# An antibody Fv against a pilus biosynthesis protein Q domain

The starting design is an antibody Fv that sits on a mostly helical face of its target, a bacterial toxin co-regulated pilus biosynthesis protein Q C-terminal domain-containing protein. All structures and binding effects here are predicted by computation, and none was measured.

Target sequence: MFVRYETNLTFRGTQHRKGIFAAMGDLKRMKVMSEQEYYWYKSTAAWFNNNLENPKCFKEPIAPDVRFVAQSWFFNVPSLYLEKSNEVAELLKKYGITVTFRLSIKPGKIIYSDNIQLVVVPNDS

Starting design: VH: QVQLVQSGAEVKKPGASVKVSCKAFGYTFTDYDIHWVRQAPGQGLEWVGWIDPNNGNTNYAQKFQGRVTMTRDTSISTAYMELSRLRSDDTAVYYCAREELLLDYLDIWGQGTMVTVSS VL: DIQMTQSPSSVSASVGDRVTIACRASESLYHFVNWYQQRPGKAPQLLIYAARYLQSGVPSRFSGSGSGTDFTLTINSLQPEDFATYYCQQAKIEQLTFGGGTKLEIK

Predicted starting complex, target first:
Amino acid sequence: MFVRYETNLTFRGTQHRKGIFAAMGDLKRMKVMSEQEYYWYKSTAAWFNNNLENPKCFKEPIAPDVRFVAQSWFFNVPSLYLEKSNEVAELLKKYGITVTFRLSIKPGKIIYSDNIQLVVVPNDS
Amino acid sequence: QVQLVQSGAEVKKPGASVKVSCKAFGYTFTDYDIHWVRQAPGQGLEWVGWIDPNNGNTNYAQKFQGRVTMTRDTSISTAYMELSRLRSDDTAVYYCAREELLLDYLDIWGQGTMVTVSS
Amino acid sequence: DIQMTQSPSSVSASVGDRVTIACRASESLYHFVNWYQQRPGKAPQLLIYAARYLQSGVPSRFSGSGSGTDFTLTINSLQPEDFATYYCQQAKIEQLTFGGGTKLEIK
């Protein structure tokens, strides 16, 4: 069972919804966080950047649209990653960004995996 | 291969303007702020400003307010920096750099553009 | 503007030495300091972000520490490729500022 936090924001010019990490960038650009929230936000972003692999498929996609289609999913087990993701989701929600928690046994075609995350291209349905 | 490729060296007289371009490759141009940083010969790095390519919003260092204009053309994934009323102490290498989405560090730098201001 | 004071302005050292470079801010930055390496004739490259995290691909001989106003970059067991200029950069506010730089030269 895999989990994904998905927002109501879309990548420019697409219908593909952003995950919470891409939406954190939007939150930063809104410039609405208090100093205390911004400190927490930046420290948490640094923690994810250090502790969660950013696979090549997001950095150097095979095709330009793969970046917007590809989705990162966590393993559904209690972890610091899920705890911090929940906190990020609450912050996004505070500032008007809807976050939906999604569950799937088979979220799509796997293009990267490690002990923490699965990156997939969703199946056409 | 994510990269930023800048326009070539410029030689200008005092009082003129210069416009440097910075073309992005290998990533979605509108997702990342572009910063401009200059370095005078033998000197340190000096921040000039940033542009948000998504909406065109800018922020300039106080020193450059009124003389710098940053723009972009999203159809060709290119950022521009124009510096007017050039002085000899504007002689520097001008870098464009991409800000990482969340962390405010400059992760990809252009090769630099030498601007020489001399009479 | 947030002032960044970097010291020393230059240091002469030998391969294998330990070098420490200091950066002091005019106000508390919490952990929002980045460190860059610039080799002669090249653009700067990120080494350290958020005061202490190594950028991907940076050798473990580099380390960063500090919080508040005082930050350090340490290079353990210098290698020939480490002779470069190093810059700290505050990232607390959107108007970025750099330290004056520290040139590390071979003795």

Numbering runs sequentially along each chain. Binder residues carry VH or VL, and residues without a chain label belong to the target.

CDR-H3 occupies the centre. VH Glu99 forms a salt bridge with Lys28, VH Asp104 pairs with Lys28 and Lys42, and the leucines at VH 101 to 103 lie against the helices. VL Tyr30 and VL Phe32 meet Tyr39, while VL Tyr49 and VL Tyr53 cover Ala46. CDR-H1 and CDR-H2 reach Arg12, Arg29 and Lys31. This design is the first running best.

## The central lysines and the VL framework

Q: What does VH Asp104Gln/VL Tyr49Thr do?

A: It is predicted to impair binding severely. In the starting design, VH Asp104 makes its salt bridges and hydrogen-bonds to Tyr38. VL Tyr49 rests on Ala46 and Asn49, hydrogen-bonding to Asn49 and the Asn50 backbone. Glutamine removes a charge and threonine lacks the ring's reach, but the variant cannot be placed reliably, and this pair alone cannot show which matters.

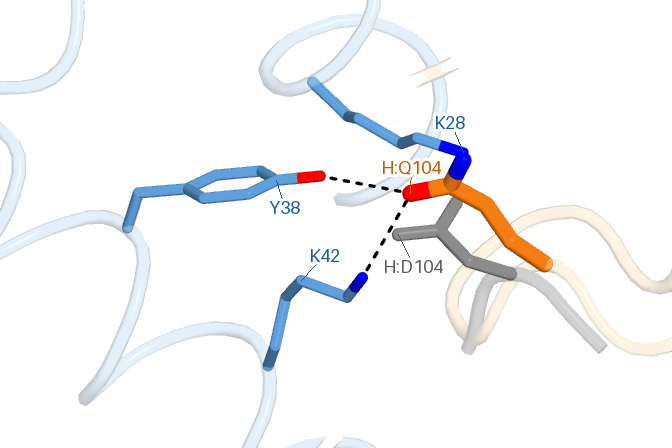
VH Asp104Gln beside Lys28, Tyr38 and Lys42, with the old side chain gray, the new one orange and target residues blue. In every panel, a dashed line is a polar contact in that particular model; the text goes by what most predictions agree on, which may be fewer bonds.

Q: How does VH Asp52Asn/Asp104Gln fare?

A: It scores about level with the starting design, which stays. VH Gln104 keeps only a hydrogen bond to Lys42. VH Asp52 had no steady contact, and the asparagine just grazes Arg29. New packing by VH Leu101 on Lys28 and Arg29, and by VH Leu102 on Tyr41, may offset the lost salt bridges.

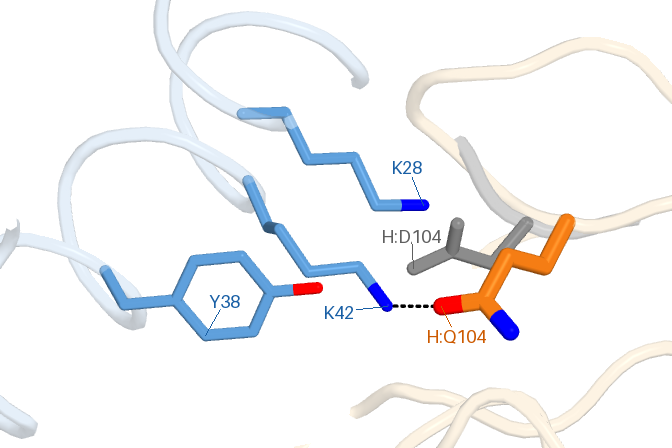
VH Asp104Gln with target Lys28, Tyr38 and Lys42.

Q: And VH Asp104Gln alone?

A: Predicted binding is essentially unchanged, and the mutation is not kept. The salt bridges go, but the amide hydrogen-bonds to Tyr38 and Lys42, and VH Leu101 again settles against Lys28 and Arg29. Since glutamine is tolerated here, the first variant's loss points to VL Tyr49Thr, alone or in combination with it.

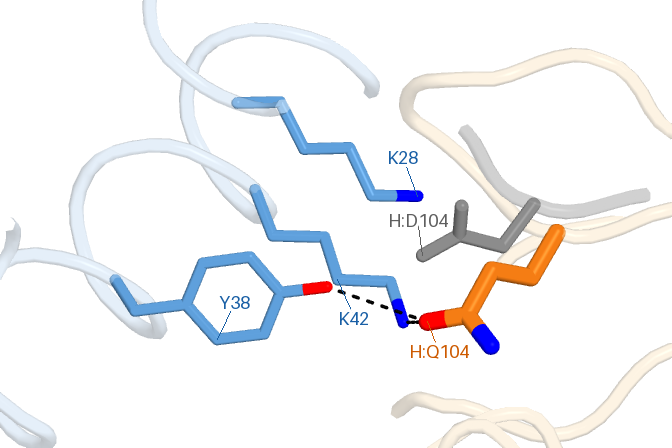
The single mutation VH Asp104Gln near Lys28, Tyr38 and Lys42.

## Around Arg29 and along CDR-H3

Q: What follows from VH Asp33Leu?

A: This variant is predicted to bind more tightly and becomes the running best. Neither side chain contacts the target steadily, although the VH Thr30 backbone gains a hydrogen bond to Arg29. The loop may sit differently, but contacts at the mutated position do not explain the gain.

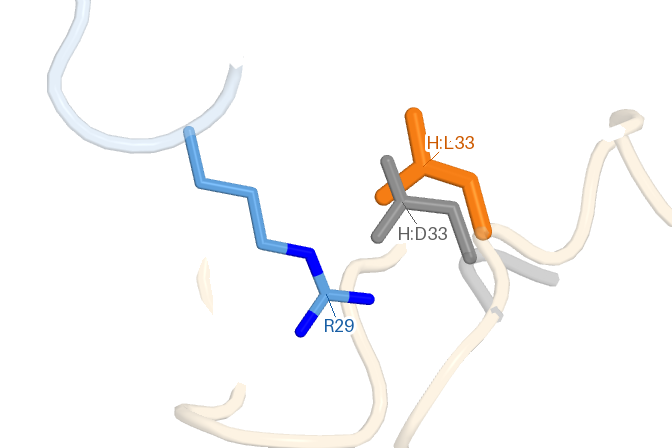
VH Asp33Leu and target Arg29.

Q: What is the effect of VH Leu103Thr/VL Tyr53Arg?

A: It brings a large predicted loss and is dropped. VH Leu103 lay on Ala45, Ala46 and Asn49, and VL Tyr53 on Ala46, Trp47 and Asn50. No dependable bound arrangement emerges afterwards. A small polar residue and a charged one plausibly suit this alanine-rich patch poorly, though their effects cannot be separated.

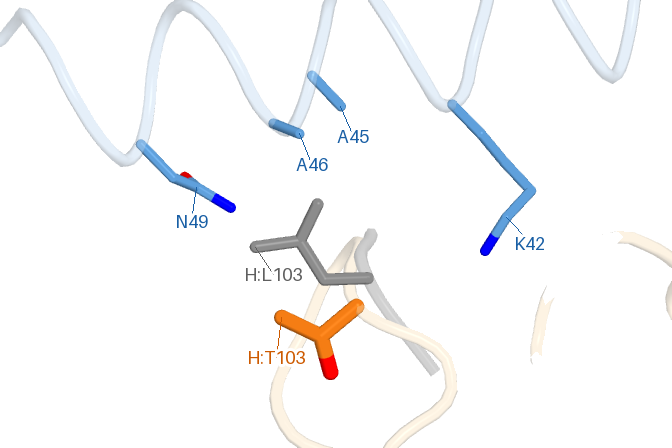
VH Leu103Thr beside Lys42, Ala45, Ala46 and Asn49.

Q: How does VH Asp52Asn do on its own?

A: It is predicted to improve binding and is carried forward alongside VH Leu33. In the previous running best, VH Asp52 had formed a salt bridge with Arg29, which asparagine only brushes. Arg29 now hydrogen-bonds to the backbone of VH Leu101 instead of VH Thr30, Asn49 bonds to VH Glu100 instead of VL Tyr49, and VH Trp50 packs against Lys31. The VH Leu101 backbone loses its bond to Lys28. The benefit may lie in this rearrangement and depend on context, since the mutation brought no gain when paired with VH Asp104Gln.

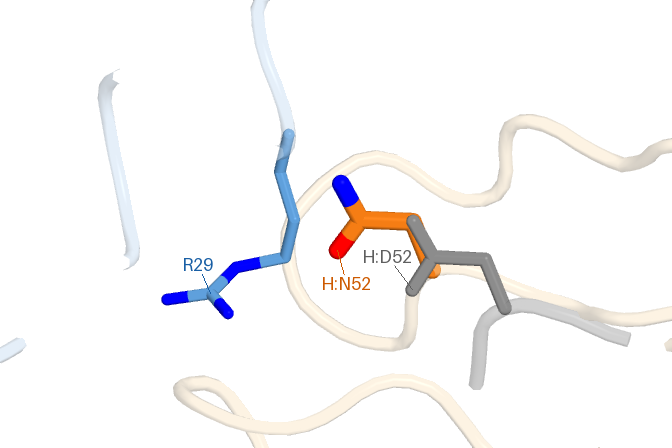
VH Asp52Asn next to target Arg29.

Q: What happens with VH Asp104Gly?

A: The variant scores far below the running best. Glycine has no side chain to replace the salt bridges to Lys28 and Lys42 or the hydrogen bond to Tyr38, and it may also loosen the loop. The modelled complex is too uncertain to show what remains.

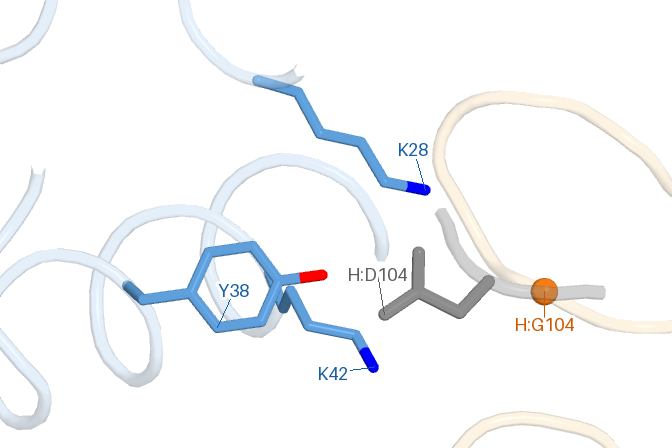
VH Asp104Gly with Lys28, Tyr38 and Lys42.

## CDR-L3 and the neighbouring VH loops

Q: What does VH Leu33Asp/VL Lys92Pro do?

A: The pair is predicted to stabilize the complex and gives the new running best. The restored VH Asp33 packs against Arg29, as the leucine had come to do, and adds a salt bridge to Lys31. VL Pro92 gives up the lysine's backbone hydrogen bond to Lys42 and lightly touches Glu35 and Tyr38. Among other shifts, VL Tyr30 gains packing on Glu35 and VH Glu100 loses its bond to Asn49. The new charge pair or a stiffer CDR-L3 could be responsible, but neither mutation is isolated.

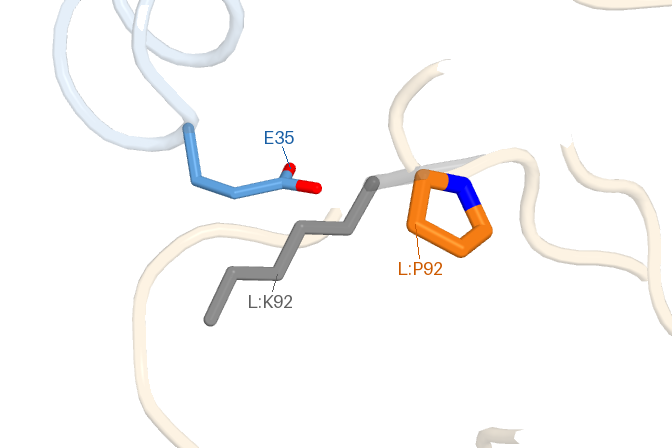
VL Lys92Pro near Glu35, with the old binder laid onto the new pose.

Q: How does VH Asp104Gln/VL Ile93Val compare?

A: It is predicted to bind far more weakly and is set aside. VH Asp104 was salt-bridged to Lys42, while VL Ile93 lay across Met33, Ser34, Glu35 and Tyr38, its backbone hydrogen-bonded to Glu35. The variant has no trustworthy pose. The earlier tolerance of glutamine casts suspicion on the shorter valine, but the surroundings have changed, so either mutation may contribute.

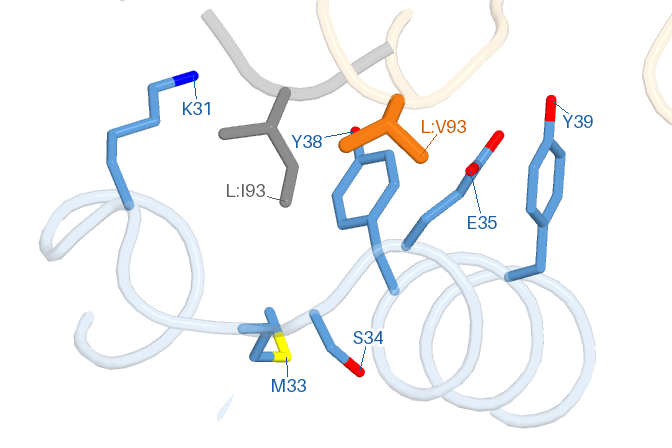
VL Ile93Val among Lys31, Met33, Ser34, Glu35, Tyr38 and Tyr39.

Q: What about VH Leu101Gln?

A: Predicted binding hardly moves, so leucine stays. Both residues hydrogen-bond to Lys28 and Arg29 through the backbone, which probably explains why this side-chain exchange matters little.

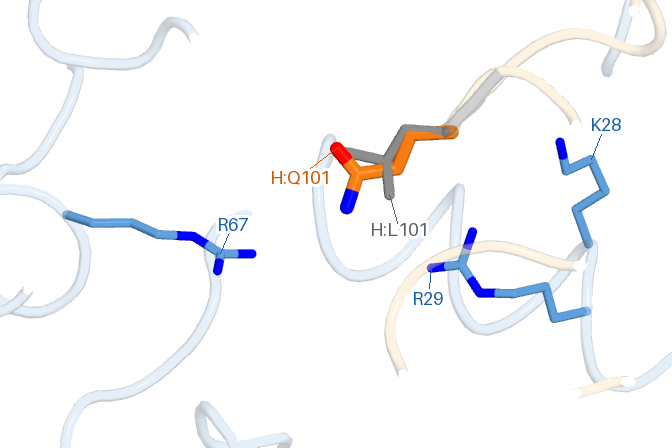
VH Leu101Gln with Lys28, Arg29 and Arg67.

Q: What comes of VL Ile93Glu?

A: It is predicted to impair binding and is not kept. Glutamate makes no lasting contact where isoleucine covered Met33 to Glu35 and Tyr38. The VL Ala91 backbone also loses its bond to Lys42, and CDR-H3 packing shifts. A carboxylate is probably a poor substitute for nonpolar bulk, especially beside acidic Glu35.

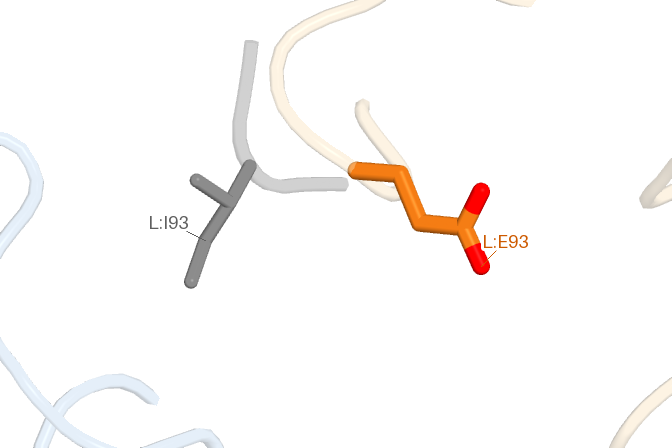
VL Ile93Glu, with the old binder laid onto the new pose and no target residue close enough to draw.

## CDR-H3 and the CDR-H1 edge

Q: How does VH Asp104Ile fare?

A: The predicted loss is large, and aspartate stays. Isoleucine forfeits the packing and salt bridge with Lys42 and only skims Lys28 and Tyr38. Despite some new packing by the neighbouring leucines, the salt bridge from VH Asp33 to Lys31 also disappears. Together with the glycine and glutamine variants, this suggests that the site needs a polar group able to engage Lys42.

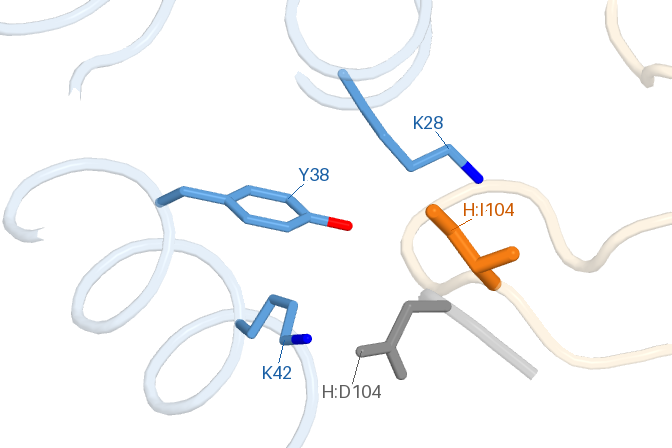
VH Asp104Ile beside Lys28, Tyr38 and Lys42.

Q: What does VH Leu101Tyr/Leu102Ile change?

A: It scores about the same as the running best and is not adopted. VH Tyr101 retains the backbone bonds, adds packing on Ala22, Gly25 and Arg29, and hydrogen-bonds to the Ala22 backbone. VH Ile102 keeps its contacts with Met24 and Tyr41 but trades Phe21 for Ala45. The mutations may cancel, or each may matter little.

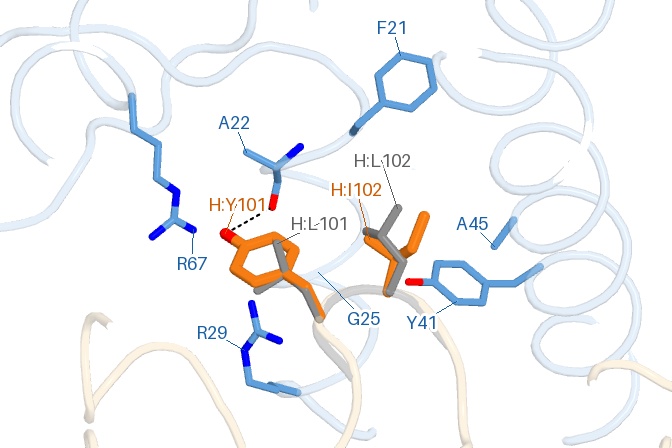
VH Leu101Tyr/Leu102Ile with Phe21, Ala22, Gly25, Arg29, Tyr41 and Ala45.

Q: What is the effect of VH Thr30Glu/Leu101Phe?

A: It yields a predicted gain, and both mutations are kept. VH Glu30 lies against Arg12, which threonine scarcely reached. VH Phe101 preserves the backbone bonds and spreads its ring over Ala22, Gly25 and Arg29, while VH Asp31 loses a salt bridge with Arg67. The small helix residues plausibly leave room for a flat ring, and glutamate suits a basic neighbour, but the credit cannot be divided.

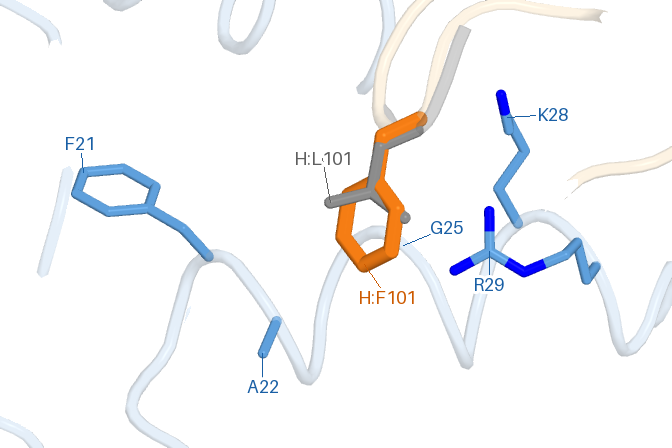
VH Leu101Phe with Phe21, Ala22, Gly25, Lys28 and Arg29.

## The whole interface

The overall best design carries VH Thr30Glu/Asp52Asn/Leu101Phe and VL Lys92Pro. It is predicted to bind far more tightly than the starting design, with a confidently modelled interface.

Final design: VH: QVQLVQSGAEVKKPGASVKVSCKAFGYTFEDYDIHWVRQAPGQGLEWVGWINPNNGNTNYAQKFQGRVTMTRDTSISTAYMELSRLRSDDTAVYYCAREEFLLDYLDIWGQGTMVTVSS VL: DIQMTQSPSSVSASVGDRVTIACRASESLYHFVNWYQQRPGKAPQLLIYAARYLQSGVPSRFSGSGSGTDFTLTINSLQPEDFATYYCQQAPIEQLTFGGGTKLEIK

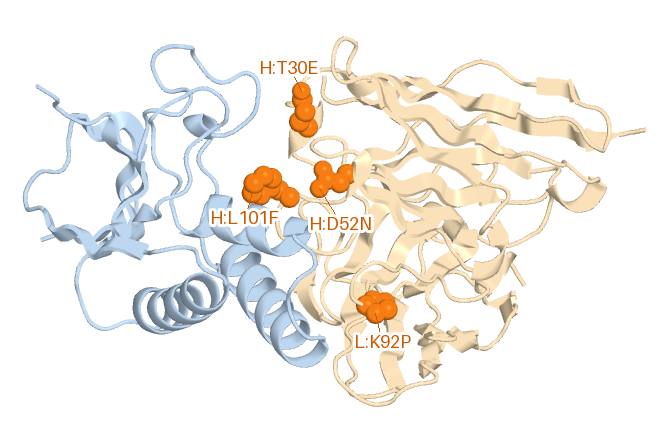
The final complex, with the target pale blue, the binder pale orange and side chains that differ from the start as orange spheres.

The predictions favor acidic side chains facing the target's lysines: VH Glu99 at Lys28, VH Asp33 at Lys31 and VH Asp104 at Lys42. VH 33 depends on context, as leucine was favored there earlier. At VH 104, glutamine is tolerated in the starting design, whereas glycine and isoleucine are best avoided.

Around these charges, the predictions favor nonpolar and aromatic packing: VH Leu103, VL Tyr49 and VL Tyr53 over Ala46, VL Tyr30 and VL Phe32 on Tyr39, and VL Ile93 between Met33 and Tyr38. Avoid glutamate at VL 93, and be wary of smaller or charged residues over Ala46, although that evidence comes from paired mutations. Neutral asparagine can suit VH 52. VH 101 holds Lys28 and Arg29 through its backbone and accepts varied side chains, and phenylalanine there, like VH Glu30 and VL Pro92, has support only as part of a pair.